# Editing a nanobody against CutA

The surface this nanobody covers on CutA, a divalent-cation tolerance protein from Rhodospirillales, spans helices, strands and loops. It offers aromatic side chains, several glutamates and a stretch of exposed backbone.

Target sequence: MTEDSLCFVYITASSKGEANSIGELLVQQKLAACVNIFDEMTSIYRWQGKIEKSSEFVIIAKTHQLLVDDLCEKVKQIHSYECPCIVSIPVEGGNHEFLDWIGQQVIERK

Starting nanobody: QVQLQQSGGGLVQAGGSLRLSCAASGRTSTIRVVGWFRQAPGKEREFVGGINWVLNVITYADSVRGRFTISRDDAKATVYLQMNSLKPEDTAVYYCATGLLRPGTDELSDSAIWGQGTQVTVSS

In silico complex, binder last:
């Protein structure tokens, strides 16, 4: 995997335990090289005409863009949400040794 | 289709314990989330706790954390709610339900399947 095709995948979850379990699974299956899991955050959104506020947890998975579809499908199969937030953010550059390491830790694709 | 059958409620003195059961039947391989909810007279239904069946991740509402425990029996497709140190304010009709959550919430979506409910009464 080349470092120029790397991305972060932003995922939200309803609990710290779910976020931890999703993150562990993604690394175990080499769909991500590593994950960061943040403490509780406030989500604010409109739902059926009302502004709602809730608490959620963020997972940032570090992976290759060729794996994003597989990662998304895996998370959808295990996530408690009906429509989970799973979005990719391309990596434009950074510490090359770290970016290369990401590519070495994940499943090799085309 | 999944159907849920509840059992185990009743009357108990404050400080006592009860165990509720929620047995699933039908296409139980499709179960993702099973949640416990309760509704006291004149109040809105509230979340008690839930389990992601696939990940085996359990969450509790703050009001019951440390007193209630969720467990499961895979062979019977059954979820249990063990309620300890019961208080009069725990008096309610308890429901189990299965489905998927509205994103960002503990609430099941409108397509959720609900058990019939069981009364729990805690006397002082």
């Amino acid at each position: 995997m080349t470092e120029d095709s790397l991305c972060f995948v932003y995922i939200t979850a309803s609990s710290k335990g779910e976020a931890n379990s999703i993150g562990e699974l993604l690394v175990q299956q080499k769909l991500a090289a590593c994950v960061n899991i943040f403490d509780e955050m406030t989500s604010i959104y409109r739902w059926q005409g009302k502004i709602e506020k809730s608490s959620e947890f963020v997972i940032i998975a570090k992976t290759h863009q060729l794996l994003v579809d597989d990662l998304c499908e895996k998370v959808k199969q295990i996530h408690s949400y009906e429509c989970p937030c799973i979005v990719s953010i391309p990596v434009e550059g950074g510490n090359h040794e770290f970016l290369d390491w990401i590519g070495q830790q994940v499943i090799e694709r085309k | 289709q999944v159907q849920l059958q509840q059992s185990g409620g009743g009357l108990v003195q404050a400080g006592g314990s009860l165990r509720l059961s929620c047995a699933a039947s039908g296409r139980t391989s499709t179960i993702r989330v099973v949640g416990w909810f309760r509704q006291a007279p004149g109040k809105e239904r509230e979340f008690v706790g839930g389990i992601n069946w696939v990940l085996n991740v359990i969450t509790y509402a703050d009001s019951v954390r440390g007193r209630f425990t969720i467990s499961r029996d895979d062979a019977k497709a059954t979820v249990y709610l063990q309620m300890n140190s019961l208080k009069p304010e725990d008096t309610a009709v308890y429901y189990c339900a299965t489905g998927l959550l509205r994103p960002g919430t503990d609430e099941l979506s409108d397509s959720a399947i609900w058990g019939q409910g069981t009364q729990v009464t805690v006397s002082s």

Every structure and binding verdict here comes from computation, not experiment. Residues are numbered sequentially along each chain, without an antibody scheme. Each trial edits the current lead, initially the starting nanobody, and is compared with it.

## Trial 1: R32Y, N52Q, S111Q

The binder's R32, in CDR1, hydrogen-bonds to the backbone of target K76, Q77 and H79. In CDR2, N52 bonds to target I78 and S80, while CDR3's S111 grazes target E82.

Predicted affinity decreases sharply, and no reliable pose emerges. Lost hydrogen bonds are a plausible cause, though the edits cannot be separated.

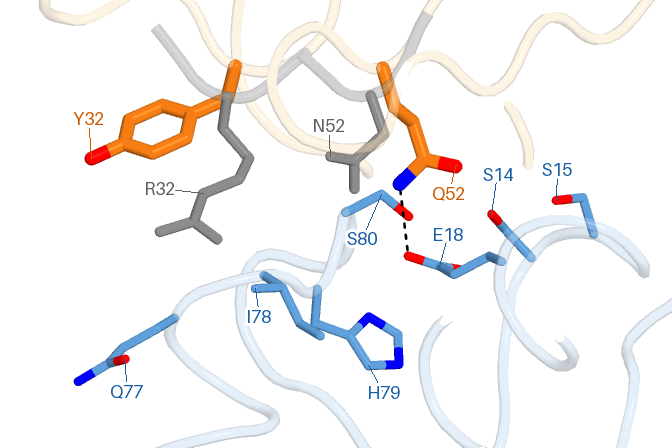
R32Y and N52Q near target Q77 to S80, with old side chains gray, new ones orange and target residues blue. Dashes in these pictures mark polar contacts in a single prediction; the text goes by what most predictions agree on, which may be fewer bonds.

## Trial 2: S29D, P103R, D110E

CDR3's P103 rests against target Y81 and C83. Neither S29 in CDR1 nor D110 in CDR3 makes lasting contact.

Predicted binding is improved, and this becomes the current lead. R103 lies against target Y81 and P84 and hydrogen-bonds to the C83 backbone. As the only edited residue engaging CutA, it is the likeliest contributor.

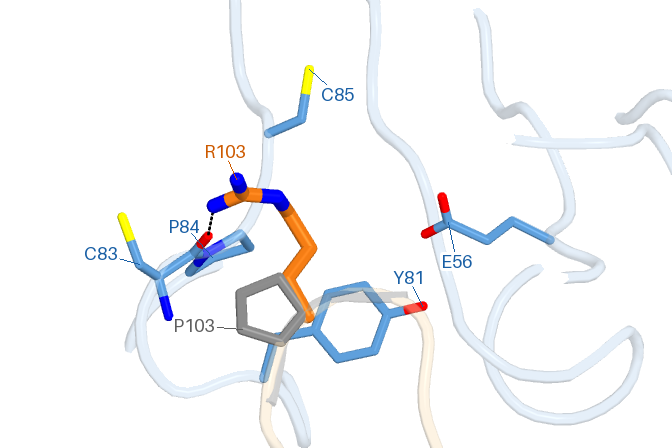
P103R beside target Y81, C83 and P84.

## Trial 3: R32L, L101S, R103Y

The binder's R32 and R103 both bond to target backbone. L101, in CDR3, pairs its backbone with target S80 and E82 and leans on Y81.

The variant is expected to be a much weaker binder, and its placement is uncertain. Neither leucine nor tyrosine reproduces arginine's array of hydrogen-bond donors, which may be part of the reason.

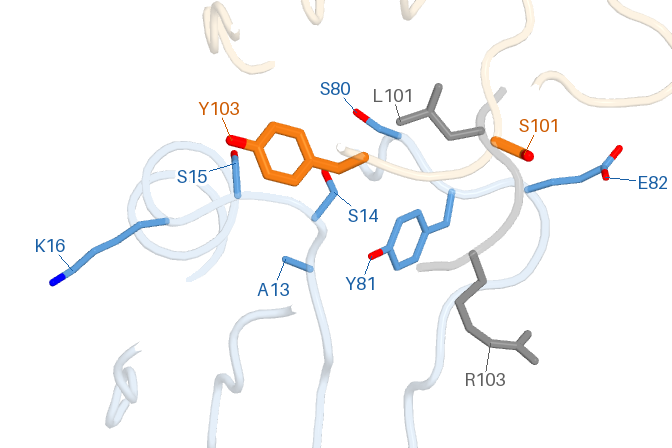
R103Y and L101S laid onto the earlier design's pose, with target S80, Y81 and E82.

## Trial 4: V54P

CDR2's V54 touches I78 on a target helix.

Predicted affinity increases, so proline is carried forward. It touches the same isoleucine, leaving the gain unexplained by contacts. Proline restricts the backbone and may steady the loop in a useful shape.

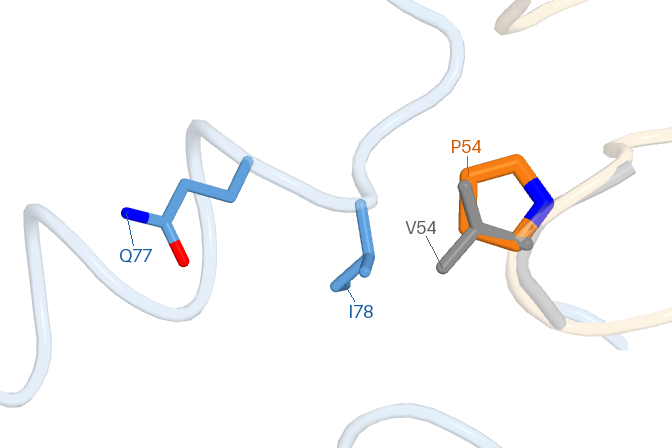
V54P beside target Q77 and I78.

## Trial 5: S111K

The binder's S111 only brushes E82 in the target loop.

Predicted binding is essentially unchanged, and the current lead keeps serine. Lysine does form a salt bridge with target E82, but the cost of shedding water and ordering a flexible side chain may cancel the benefit.

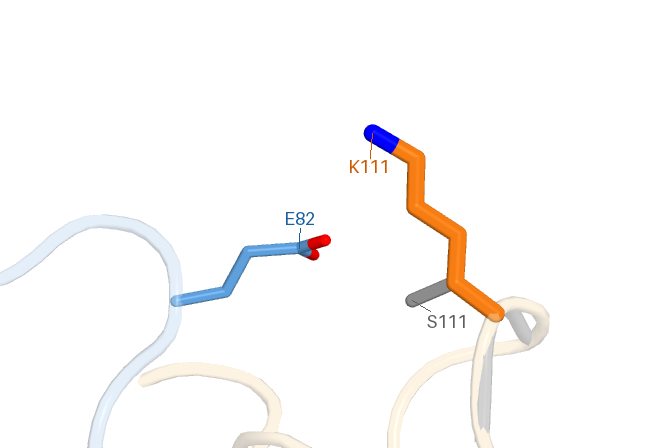
S111K beside target E82.

## Trial 6: L55M

CDR2's L55 sits against the target's helical residues S21 and I78.

With methionine, the nanobody is predicted to bind worse. The new side chain keeps those neighbors and also reaches target E18 and I22. Wider contact need not help: branched leucine may fit here with less loss of freedom.

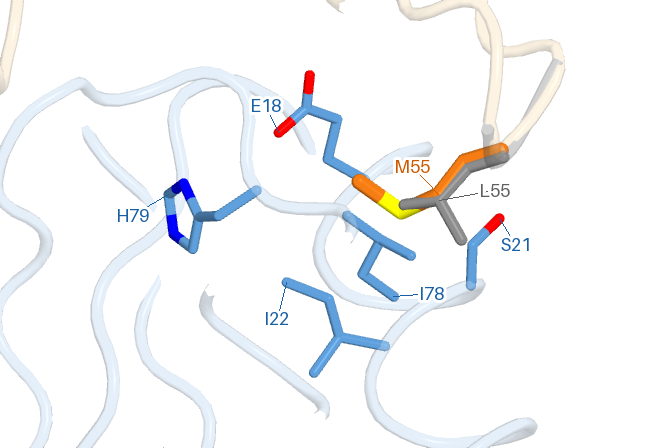
L55M among target E18, S21, I22 and I78.

## Trial 7: P54V, R103P, E110P

The binder's P54 touches target I78, R103 engages target Y81 and the C83 to C85 stretch, and E110 has no stable partner.

Predicted binding is reduced. P103 touches target Y81 and C83 but cannot donate the backbone hydrogen bond. Undoing two earlier edits probably explains the decline, despite added CDR2 contacts with target S80 and E18.

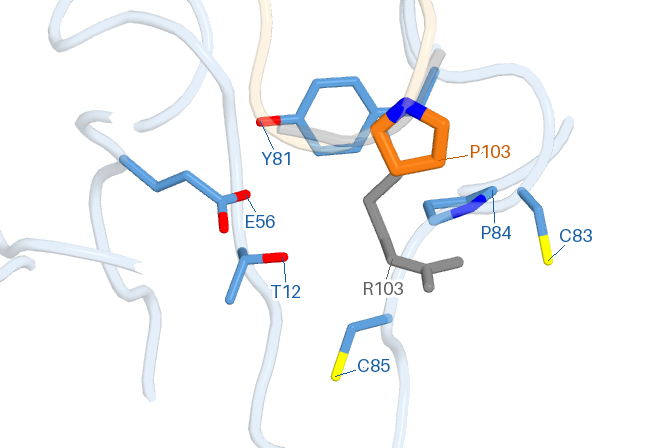
R103P near target Y81, C83, P84 and C85.

## Trial 8: R103H

The binder's R103 lies along target Y81, P84 and C85 while bonding to the C83 backbone.

Predicted affinity decreases. Histidine retains only the contact with target Y81, suggesting that it is too short to reach the rest of the loop.

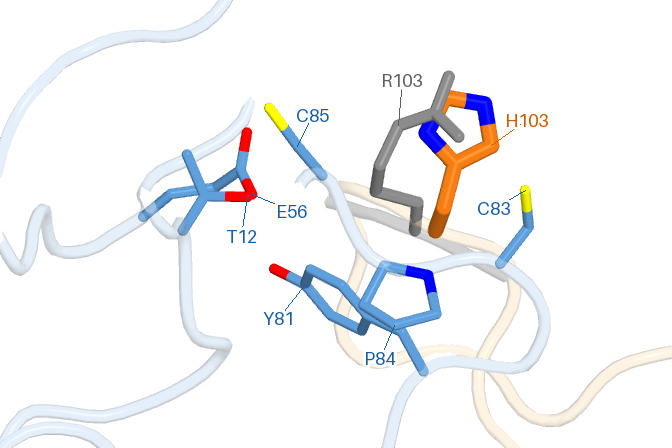
R103H near target Y81, C83, P84 and C85.

## Trial 9: N52K, L55M, R103I

In the current lead, N52 hydrogen-bonds to target E18 and the I78 backbone. L55 touches target S21 and I78, and R103 holds the loop around target C83.

Predicted binding is greatly reduced, with no dependable pose. L55M was already unfavorable alone, isoleucine lacks side-chain donors, and lysine may overfill asparagine's space.

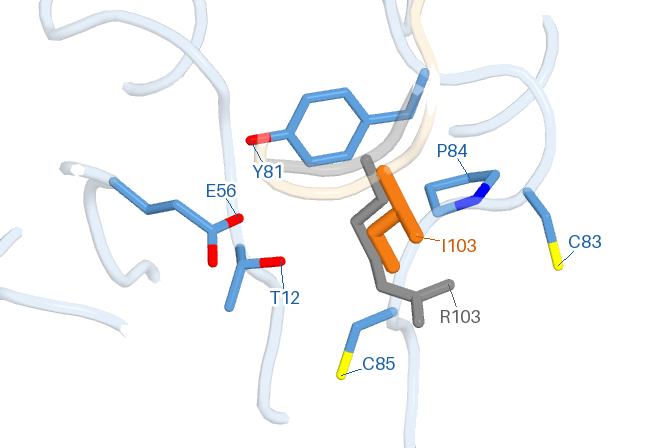
R103I with target Y81, C83 and P84.

## Trial 10: L100Q, R102Y, G104L

Within CDR3, L100 contacts target Y81 and E82, while R102 lies on target W47 and forms a salt bridge with E52. The backbone of G104 bonds to target S54 and Y81.

This variant is predicted to bind far worse and cannot be placed with confidence. Removing the charge and crowding the glycine site could both contribute.

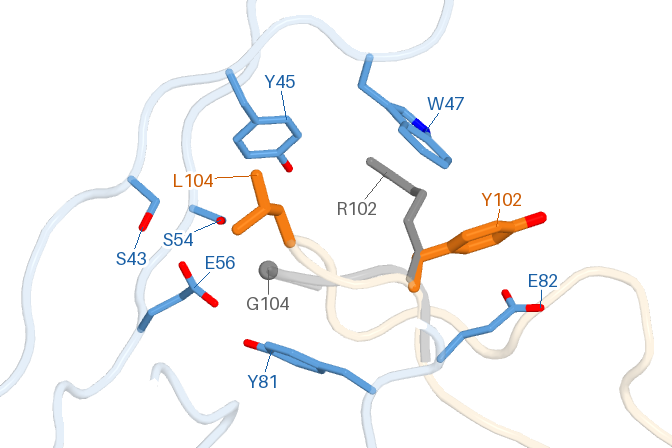
G104L and R102Y near target Y45, W47, S54 and Y81.

## Trial 11: R103W

The binder's R103 combines contact along target Y81, P84 and C85 with its bond to C83.

Tryptophan is expected to make a weaker binder. It touches target Y45, Y81 and C83 but loses the backbone bond. As with histidine, a ring seems a poor substitute for arginine's long, polar reach.

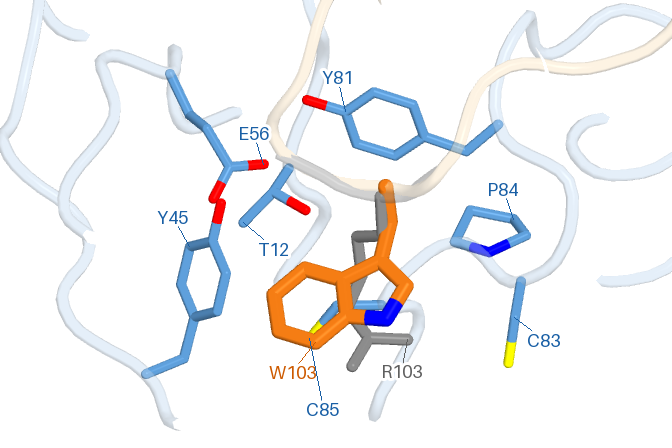
R103W among target Y45, Y81 and C83.

## Trial 12: G104W

The binder's G104 uses its backbone to hydrogen-bond with target S54 and Y81.

Predicted affinity decreases steeply. Tryptophan contacts target S43, Y45 and E56, and its backbone bonds to Y45 and S54. However, the bond to target Y81 disappears, as does the one from binder R103 to target C83. The added bulk probably displaces CDR3.

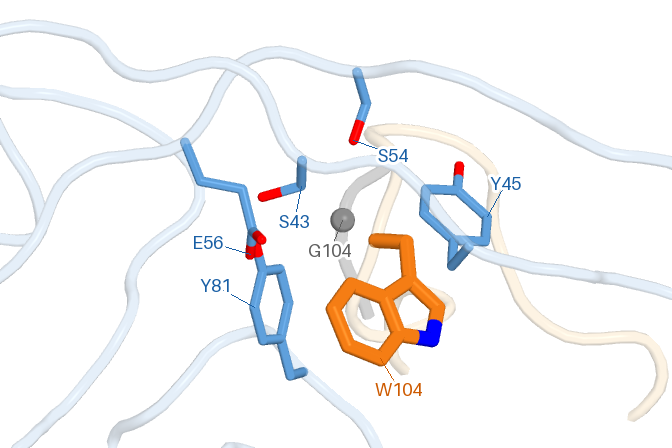
G104W near target S43, Y45, S54 and E56.

## Trial 13: L100I, R103I, G104D

The binder's L100, R103 and G104 all meet target Y81, and also reach target E82, C83 and S54, respectively.

The result is expected to be a far weaker binder, without a trustworthy pose. Isoleucine cannot supply arginine's hydrogen bond, and aspartate may be unwelcome near target E56.

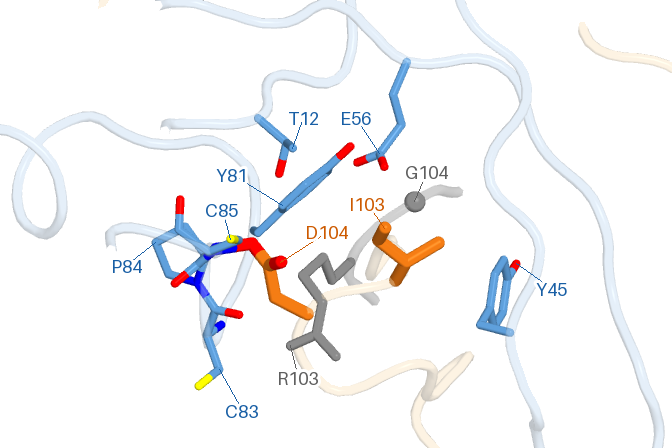
R103I and G104D with target E56, Y81 and C83.

## Trial 14: V33A, L101F, G104D

CDR1's V33 touches target S80. In CDR3, L101 rests on target S80 and Y81, and G104 bonds to target S54 and Y81.

Predicted binding is strongly reduced. A33 loses steady contact, and F101 keeps its backbone pairing but leaves target Y81. D104 bonds to target Y45 and S54 yet brings its negative charge close to E56. Binder R103 also loses its hold on target C83 and P84. The echo of G104W suggests that a side chain at 104 disturbs its neighbor, though this trial does not isolate it.

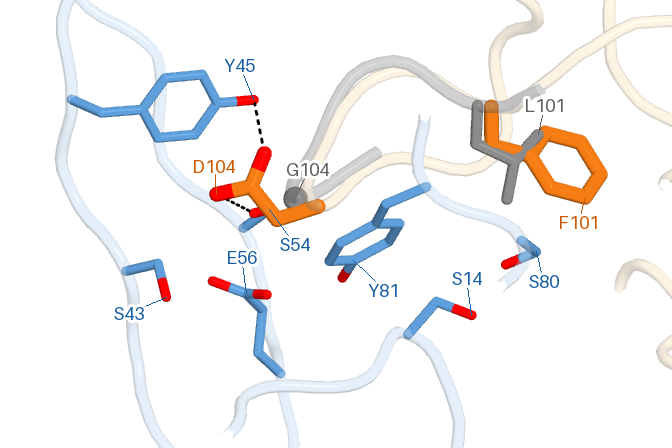
G104D and L101F near target Y45, E56, S80 and Y81.

## Trial 15: I31L, T59V, S111K

CDR1's I31 makes no persistent contact, CDR2's T59 skims target S15, and CDR3's S111 skims target E82.

Predicted affinity increases, and all three edits enter the current lead. K111 forms a salt bridge with target E82, while L31 and V59 add no contacts. Since S111K alone made little difference, the other edits may help indirectly or in combination with it. The contacts do not settle this.

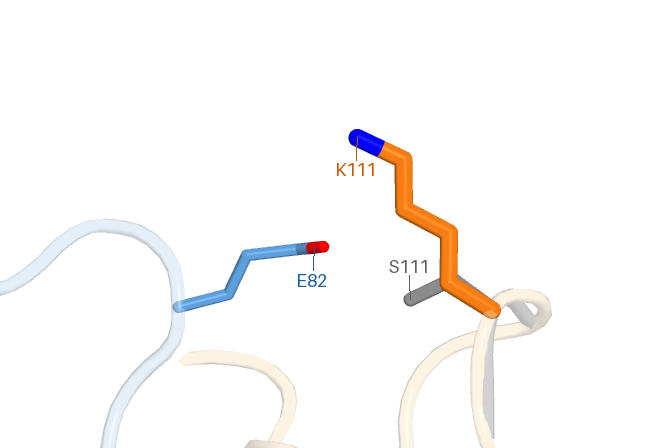
S111K next to target E82.

## Trial 16: R32S, L55R, G104S

The binder's R32 bonds to the backbone around target Q77, L55 covers target S21 and I78, and G104 bonds to target S54 and Y81.

The nanobody is predicted to bind much worse, and its pose is unresolved. Serine probably cannot match arginine's reach, and the other edits put charge against a hydrophobic residue and a side chain at the glycine site.

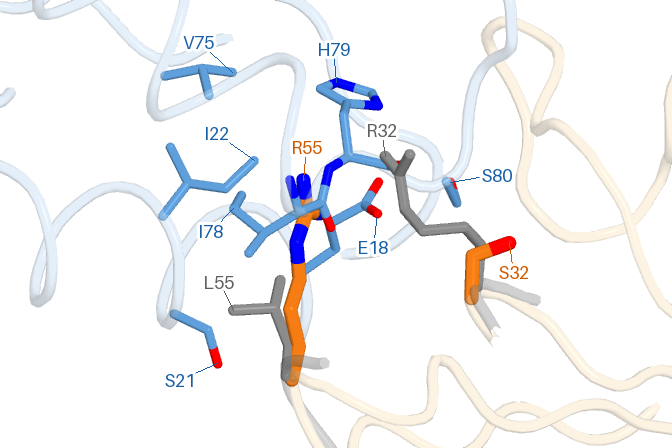
L55R and R32S overlaid on the earlier design's pose, with target E18, S21, I78 and H79.

## Trial 17: L100K, R103P, T105S

In CDR3, L100 lies along target S80 to E82, R103 bonds to target C83, and T105 lightly touches target Y45 and Y81.

Predicted affinity decreases. K100 still meets target Y81 and E82, and S105 remains peripheral, but P103 merely touches target C83. Binder R32 loses its bonds to target K76 and H79. These losses probably outweigh a new bond from binder G104 to target Y45.

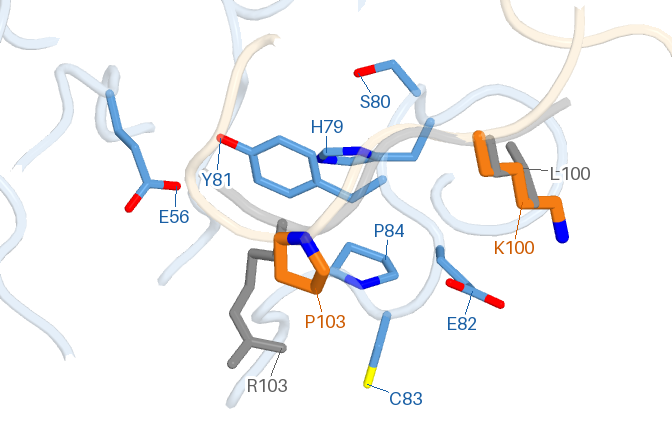
R103P and L100K along target S80 to P84.

## Trial 18: N52T, R103D, S109A

All three binder residues make hydrogen bonds: N52 to target E18 and I78, R103 to target C83, and CDR3's S109 to target E82.

Predicted binding is severely reduced, leaving no convincing pose. Each edit removes or repositions a donor, so the damage may be shared.

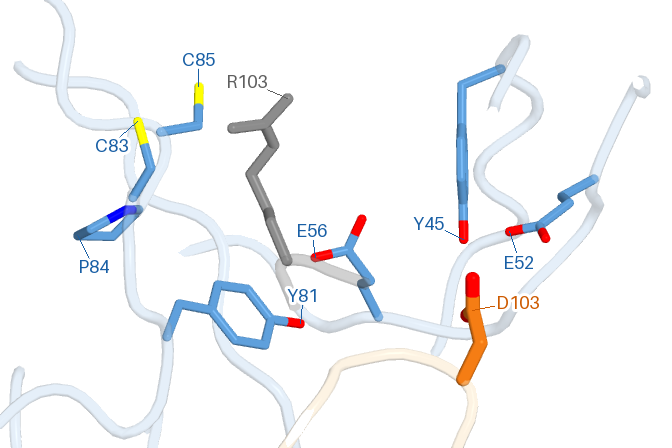
R103D superimposed on the earlier design's pose, with target E56, Y81 and C83.

## What CutA wants from a binder

The best design comes from trial 15 and carries S29D, I31L, V54P, T59V, P103R, D110E and S111K. It is predicted to bind far better than the start, with a confidently modelled interface.

Final nanobody: QVQLQQSGGGLVQAGGSLRLSCAASGRTDTLRVVGWFRQAPGKEREFVGGINWPLNVIVYADSVRGRFTISRDDAKATVYLQMNSLKPEDTAVYYCATGLLRRGTDELSEKAIWGQGTQVTVSS

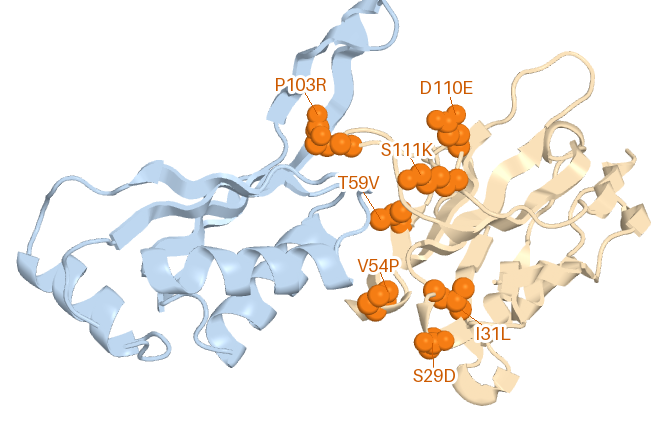
The final complex, with the target pale blue, the binder pale orange and side chains that differ from the start as orange spheres.

The predictions favor a binder that grips the exposed backbone from target K76 to C83, using binder R32, N52, L101 and R103. The evidence is clearest at 103, where arginine outperforms histidine and tryptophan. The other three were changed only alongside other edits.

Against the target helices, the favored binder residues are proline at 54 and leucine at 55, with V57 alongside. Binder V33 and L100 add nonpolar contact with the target loop. Binder R102 pairs with target E52, and S109 and K111 meet target E82, although the lysine alone brings no clear predicted gain.

The predictions also favor keeping glycine at binder position 104. They argue against bulk there, probably against negative charge near target E56, and against trading backbone hydrogen bonds for broader contact.